# Reading a minibinder's interface with DinI, side chain by side chain

The target, DinI from Pasteurellaceae: MTATIDIRIANMQKMEENKFARMMEIVEQRVGEEFPQTIVRVRKSSSISDINVFGLGKEGKKTVAEFMESLFEEGSAFDELNDEYY

The starting 93-residue minibinder: MSEEEERDLILEEELYRKHRERYLRAARDPNSSLLRQIVRGIRRGSIAGLIIAILLMSADFQELIPSDVPDKVIGRVVERIFDEAVEVVREAQ

Backbone model:
């Protein structure tokens, strides 16, 4: 069985829609690079944000969440979104 | 207001009271990822960073509550606590 990472993101902070779509693409790309044998899906949610992980064991959700923390804290993954701000 | 809307508001208040302190303590803890994410989002002016921070908080919150809580209640509680956490961080800056 192939592992699956499903991330839903609500636009709670009212990001401009083109930038929000690009943010979701960046998350999908970076999660796919870190977990190369998984099926990754990132999509917009109208209600809540969540992370659902299947096939990576009991700690799979925690592992993915920790990667996302590191992605924002240490990397420049989202810097292109800031360049368009001004 | 309907009886269902009243029950949702009561549930929202109960969940808020029960879980608020967990996240406000994290927002004051220099070693927590929540504090670091919010600080970074504010200092960089990064809306993406704040969206990631609230996403991670929402994912954590959903592990702590019953599975039958309506999504709209979850969203309101998370947003309410996250906004408060952001204010805690702002006052500490």
């Amino acid at each position: 069985m192939t592992a699956t990472i499903d991330i839903r993101i609500a636009n709670m902070q009212k990001m401009e829609e083109n930038k929000f779509a690009r943010m979701m693409e960046i998350v999908e790309q970076r999660v796919g690079e870190e977990f190369p044998q998984t099926i990754v899906r990132v999509r917009k949610s109208s209600s809540i944000s969540d992370i659902n992980v299947f096939g990576l064991g009991k700690e799979g959700k925690k592992t993915v969440a920790e990667f996302m923390e590191s992605l924002f804290e240490e990397g420049s993954a989202f810097d292109e979104l800031n360049d368009e701000y001004y | 207001m309907s009886e269902e809307e009243e029950r949702d508001l009561i549930l929202e208040e109960e969940l808020y009271r029960k879980h608020r302190e967990r996240y406000l303590r994290a927002a004051r803890d220099p070693n927590s990822s929540l504090l670091r994410q919010i600080v970074r989002g504010i200092r960089r002016g990064s809306i993406a960073g704040l969206i990631i921070a609230i996403l991670l908080m929402s994912a954590d919150f959903q592990e702590l509550i019953p599975s039958d809580v309506p999504d709209k209640v979850i969203g309101r509680v998370v947003e309410r606590i996250f906004d408060e956490a952001v204010e805690v961080v702002r006052e500490a800056q």

The site combines a hydrophobic surface, including DinI's Phe20, Met23, Phe72 and Phe78, with charged residues such as Lys61, Glu69 and Glu73. The binder's helix 3 makes most of the contact, flanked by helices 2 and 4. All structures and binding verdicts here come from prediction rather than experiment.

Each trial makes substitutions in the parent, the best binder so far, and only an improvement replaces it.

## Helix 3 and its neighbours

Which binds more tightly, the parent or a variant with arginine 36 to valine and isoleucine 52 to valine? Neither; they are predicted to be about equivalent. Position 36 loses its salt bridge to target Glu73. Position 52, which only grazed target Val27 and Met68, now meets Phe72. The bridge seems dispensable, though the substitutions could offset each other.

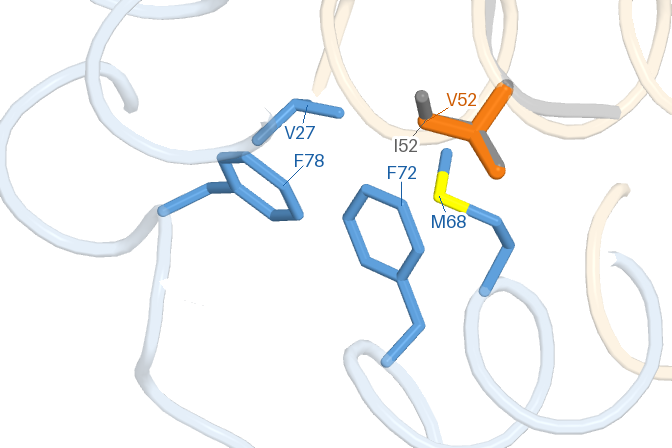
Isoleucine 52 to valine, with the old side chain gray, the new one orange, and target Val27, Met68, Phe72 and Phe78 blue. Each close-up shows one of several predicted models, with close polar atoms joined by dashes; the text counts only contacts that most of the models share.

Does glutamine 62 to lysine make binding tighter, looser or the same? About the same, by prediction. A hydrogen bond to the backbone of target Ser49 gives way to contact with Ile48 and a salt bridge with Asp50. Repulsion from the target's nearby Arg8 may help cancel the gain.

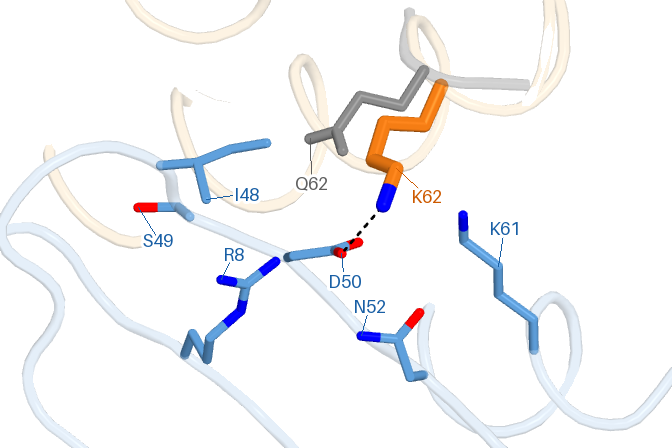
Glutamine 62 to lysine, with target Arg8, Ile48, Ser49 and Asp50.

Does isoleucine 52 to tryptophan raise binding? No, it sharply lowers predicted binding. The isoleucine lightly touches target Val27 and Met68, while the tryptophan variant cannot be placed with confidence. The large ring probably does not fit.

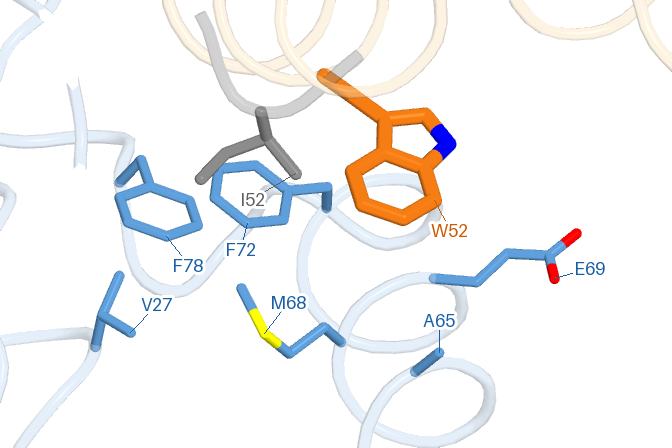
Isoleucine 52 to tryptophan, with target Val27, Met68, Phe72 and Phe78.

Which holds DinI better, the parent or a variant with isoleucine 51 to arginine and glycine 75 to tryptophan? The parent, by a wide predicted margin. Binder Ile51 nestles among target Gln13, Met15, Phe20 and Met23, whereas arginine only skims the area. The tryptophan builds on glycine's faint contact with target Met12 and Ile48. A charge in a greasy patch is a plausible culprit, but neither substitution is tested alone.

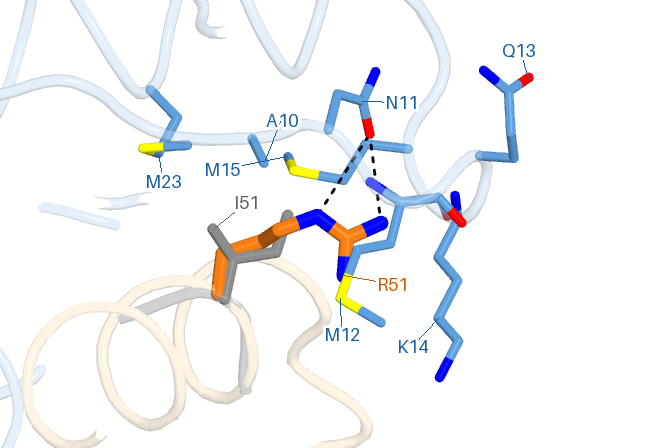
Isoleucine 51 to arginine, with target Gln13, Met15 and Met23.

What is the verdict on alanine 59 to valine? Predicted binding is tighter, and this variant becomes the parent. Alanine offered a backbone hydrogen bond to target Lys61; valine rests against target Asp50 and Ile51, probably filling space that a methyl group leaves empty. Elsewhere, binder Arg44 gains a hydrogen bond to the backbone of target Gly75.

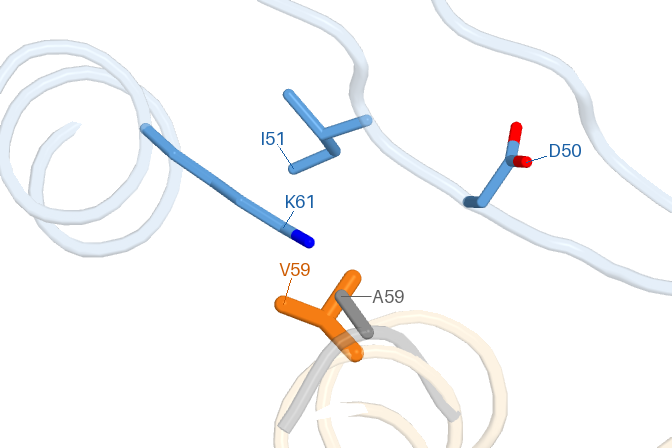
Alanine 59 to valine, with target Asp50, Ile51 and Lys61.

## Helices 2 and 4 on the flanks

Do glycine 41 to alanine and glutamate 79 to lysine raise binding? They do in the prediction, and both are carried forward. Each firms up a marginal contact: the alanine sits against target Phe72, while the lysine lies along target Met12 and hydrogen-bonds to its backbone. Alanine may also steady the helix, but the credit cannot be divided.

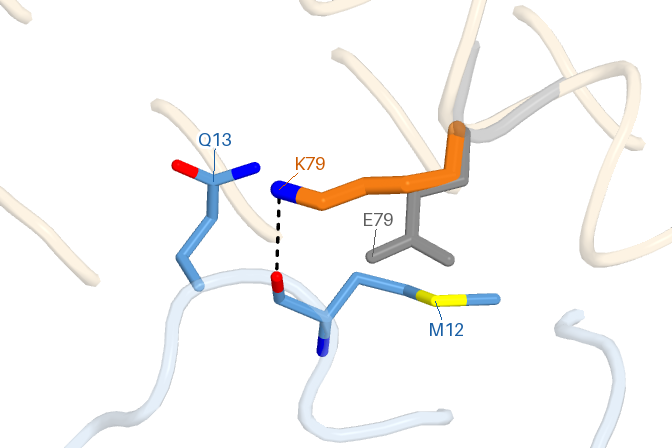
Glutamate 79 to lysine, with target Met12 and Gln13.

## The central helix and its surroundings

Which binds more tightly, the parent or a variant with isoleucine 52 to methionine and leucine 55 to valine? The parent is predicted to. Position 52 keeps target Met68 but trades Phe78 for Phe72. The shorter valine keeps target Ile9 and Ser49 but no longer reaches Ile51. Binder Ala41, Arg44 and Ser46 also lose their hold on target Phe72, so the cost may be spread out.

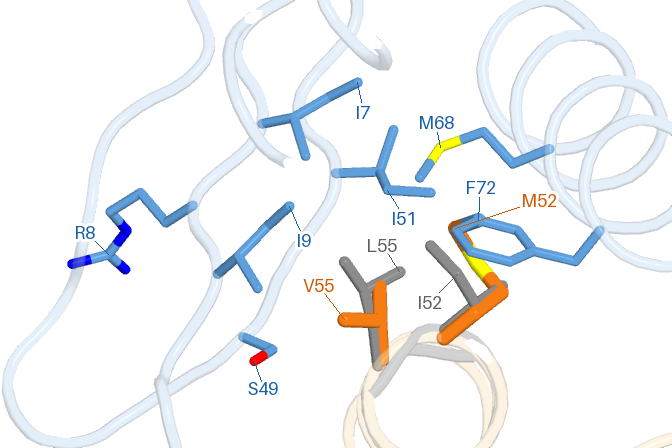
Leucine 55 to valine and isoleucine 52 to methionine, with target Ile9, Ser49, Ile51, Met68 and Phe72.

Is binding tighter, looser or unchanged with leucine 56 to phenylalanine? Looser, as modelled. The ring keeps leucine's contacts with target Ala65 and Glu69 and adds Met68, yet binder Ala41, Arg44 and Ser46 again part from target Phe72. Extra bulk here may disturb the fit nearby.

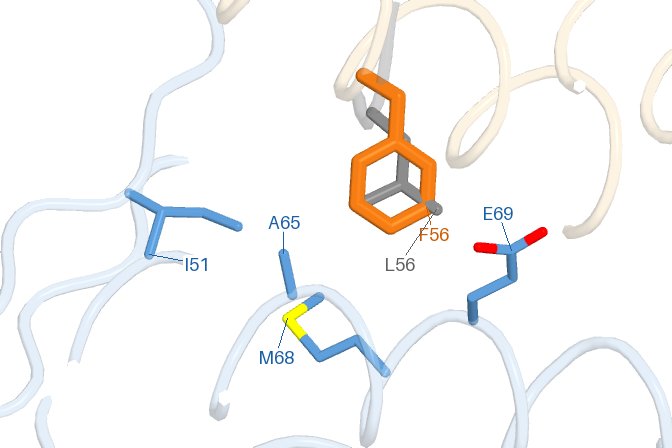
Leucine 56 to phenylalanine, with target Ala65, Met68 and Glu69.

Do glycine 45 to lysine and glutamine 62 to lysine strengthen binding? They are predicted to, and both join the parent. Like the glycine, binder Lys45 hardly reaches the target near Asn82. Binder Lys62 again swaps the hydrogen bond to target Ser49 for a salt bridge with Asp50. That substitution alone made no clear difference in an earlier parent, so the contacts leave this gain unexplained.

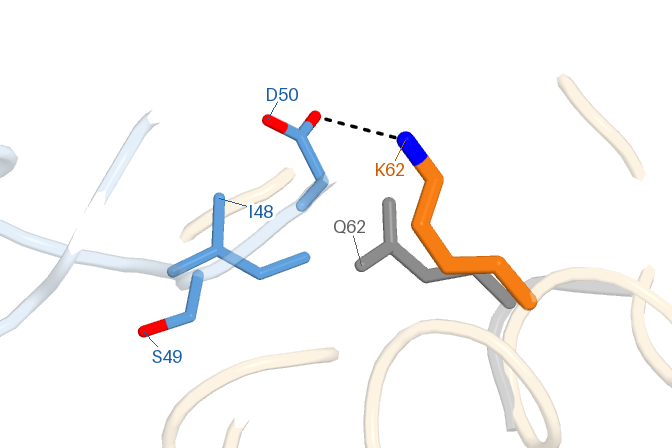
Glutamine 62 to lysine, with target Ile48, Ser49 and Asp50.

How does a variant with alanine 41 to phenylalanine and valine 59 to tryptophan compare with the parent? Its predicted binding is far weaker. Position 41 loses target Phe72 and finds no stable partner. The tryptophan keeps valine's contacts with target Ile51 and Lys61 and extends to Val53, Val64 and Ala65. Contacts along binder helix 2 rearrange, suggesting that one or both rings are too large.

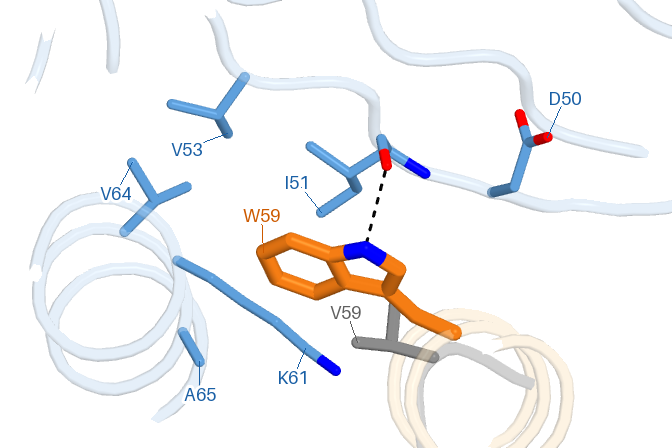
Valine 59 to tryptophan, with target Ile51, Val53, Lys61, Val64 and Ala65.

What is the verdict on isoleucine 51 to asparagine with phenylalanine 82 to tyrosine? Computed binding is looser. Asparagine hydrogen-bonds to the backbone of target Met12 and Gln13 but gives up Met15 and Phe20. Either ring at position 82 merely brushes target Gln13. As with arginine, lost hydrophobic contact at position 51 is the likelier cause.

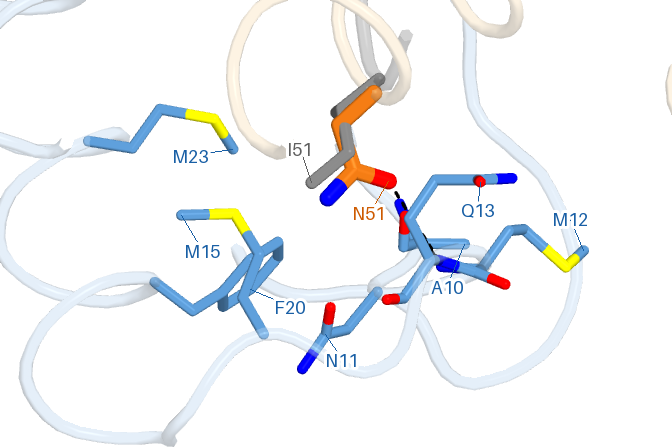
Isoleucine 51 to asparagine, with target Met12, Gln13, Met15 and Phe20.

## Around DinI's Glu69, Phe72 and Glu73

Do arginine 40 to phenylalanine and lysine 45 to threonine raise binding? No, they are predicted to lower it. The ring still lies against target Phe72 and Glu73 but cannot make arginine's hydrogen bond to the Glu73 backbone. Threonine, like lysine, only grazes target Asn82. The missing bond may matter, though the loop change could too.

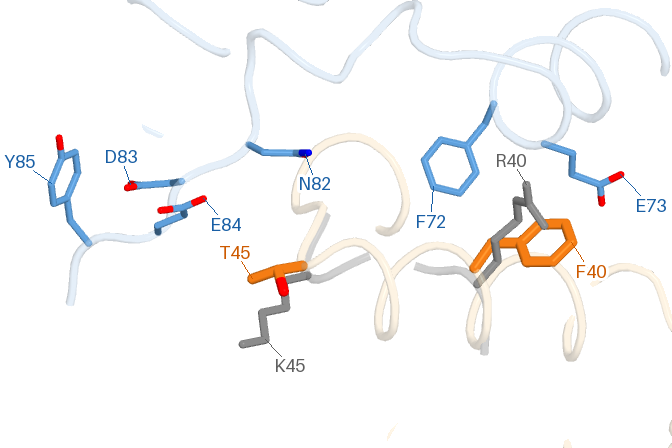
Arginine 40 to phenylalanine and lysine 45 to threonine, with target Phe72, Glu73 and Asn82.

Which binds more tightly, the parent or a variant with arginine 36 to tyrosine and arginine 44 to valine? The prediction favors the parent. Tyrosine touches target Glu73 but forfeits the salt bridges to it and Glu69. Valine stays against target Phe72 without arginine's hydrogen bonds to the Phe72 and Gly75 backbone. Binder Arg40 also lets go of target Glu73, suggesting that a wider polar network loosens.

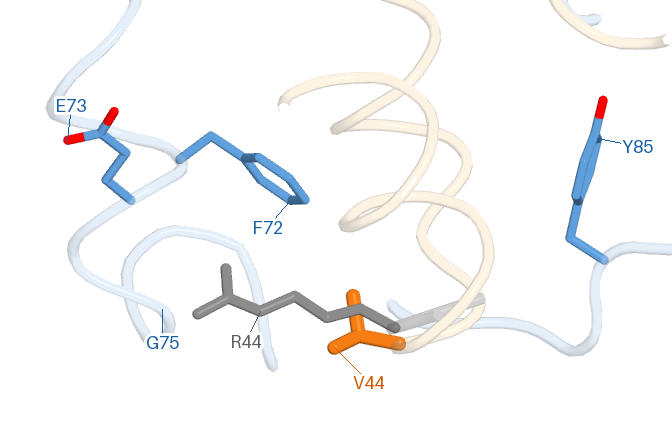
Arginine 44 to valine, with target Phe72, Glu73 and Gly75.

Does glutamine 37 to lysine tighten binding, loosen it or leave it alone? Predicted binding is about the same, so glutamine stays. Lysine keeps the contact with target Glu69 and adds a salt bridge, whose benefit may be offset by the cost of pulling both charges from water.

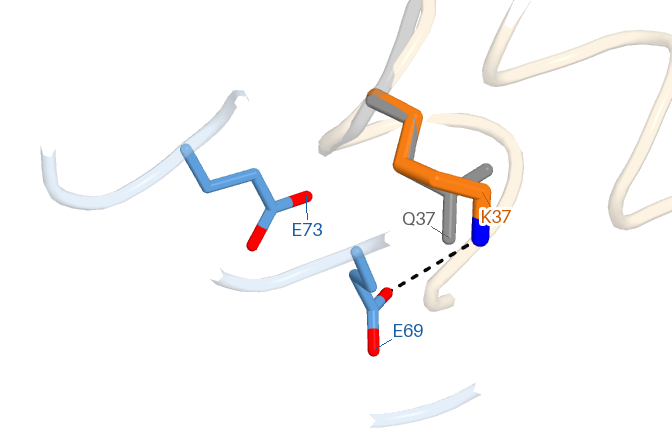
Glutamine 37 to lysine, with target Glu69 and Glu73.

Does glycine 49 to isoleucine improve binding? No, modelled binding falls. Isoleucine presses against target Phe72, which glycine scarcely reached, but binder Gln37 loses target Glu69 and binder Arg40 loses target Glu73. The added bulk may nudge helix 2 out of position.

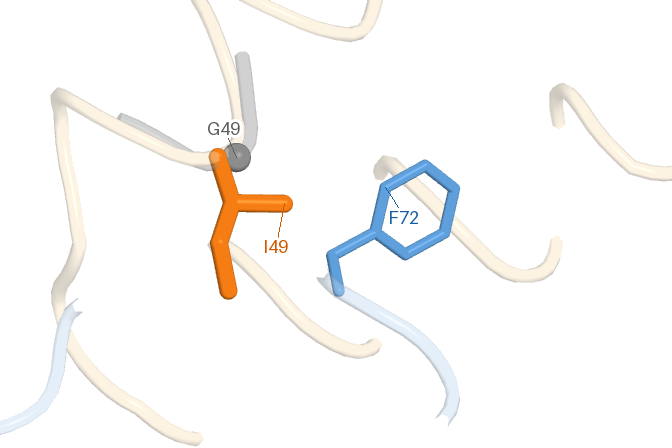
Glycine 49 to isoleucine, with target Phe72.

Which holds DinI better, the parent or the arginine 36 to methionine variant? Neither; the predictions look alike. Methionine makes no lasting target contact, and the salt bridges to target Glu69 and Glu73 vanish at little apparent cost. This points toward position 44 as the source of the loss when 36 and 44 changed together.

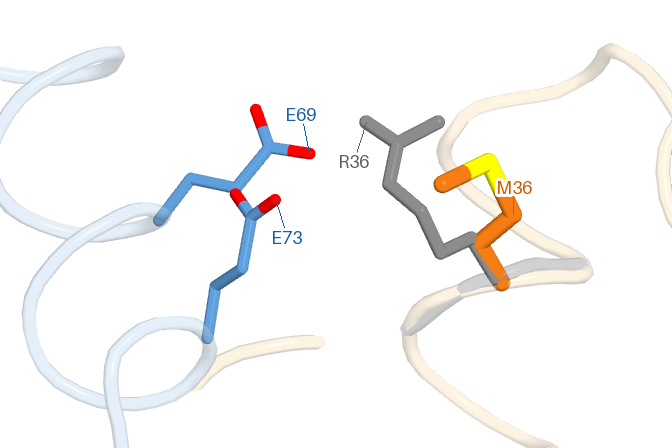
Arginine 36 to methionine, with target Glu69 and Glu73.

## Along DinI's loops

Is binding tighter, looser or the same with isoleucine 47 to lysine and aspartate 71 to glutamate? It is predicted to be about the same, so neither is kept. Lysine preserves isoleucine's contacts with target Gln13 and Met15, presumably through its hydrocarbon stem. Glutamate retains the salt bridge to target Arg8 and contact with Ile48, adding a hydrogen bond to Ser47 but approaching the like-charged Asp50.

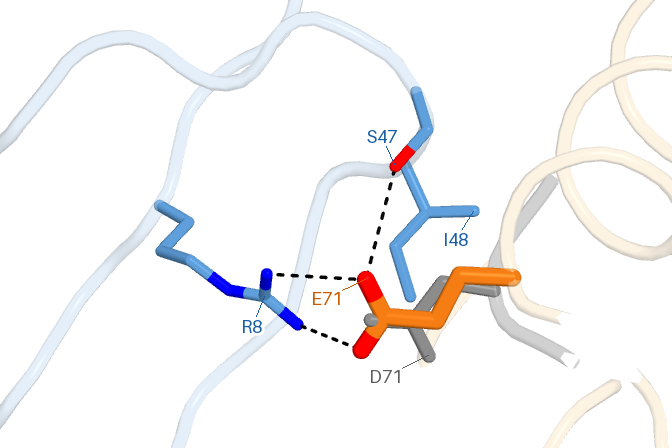
Aspartate 71 to glutamate, with target Arg8, Ser47 and Ile48.

## The interface as a whole

The best design in the series combines glycine 41 to alanine, glycine 45 to lysine, alanine 59 to valine, glutamine 62 to lysine and glutamate 79 to lysine. It is predicted to bind far better than the start, with a confidently modelled interface.

Its sequence: MSEEEERDLILEEELYRKHRERYLRAARDPNSSLLRQIVRAIRRKSIAGLIIAILLMSVDFKELIPSDVPDKVIGRVVKRIFDEAVEVVREAQ

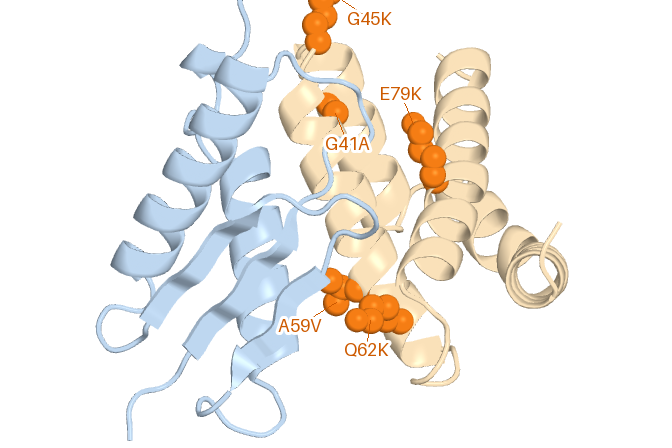
The final complex, with DinI pale blue, the binder pale orange, and side chains that differ from the start as orange spheres.

The predictions favor medium-sized hydrophobic side chains along binder helix 3. Position 51 suits isoleucine against target Met15, Phe20 and Met23, and position 52 suits isoleucine, or apparently valine, near target Met68 and Phe72. Leucines at 55 and 56 and valine at 59 complete this face, with 55 and 59 both reaching the target's own Ile51.

On the flanks, the favored binder has a small Ala41 against target Phe72, and long hydrogen-bond donors, Arg40, Arg44 and Lys79, reaching the target's backbone. Support for these, as for Lys45 and Lys62, comes from paired substitutions. Binder positions 36, 37, 47 and 71 look more tolerant, and adding or removing salt bridges alone changes predicted binding little.

The predictions argue against polar residues at binder position 51 and extra bulk at 49, 52 and 56, and less certainly against large rings at 41 and 59. DinI appears to favor side chains that fill the available space while leaving neighbouring contacts intact.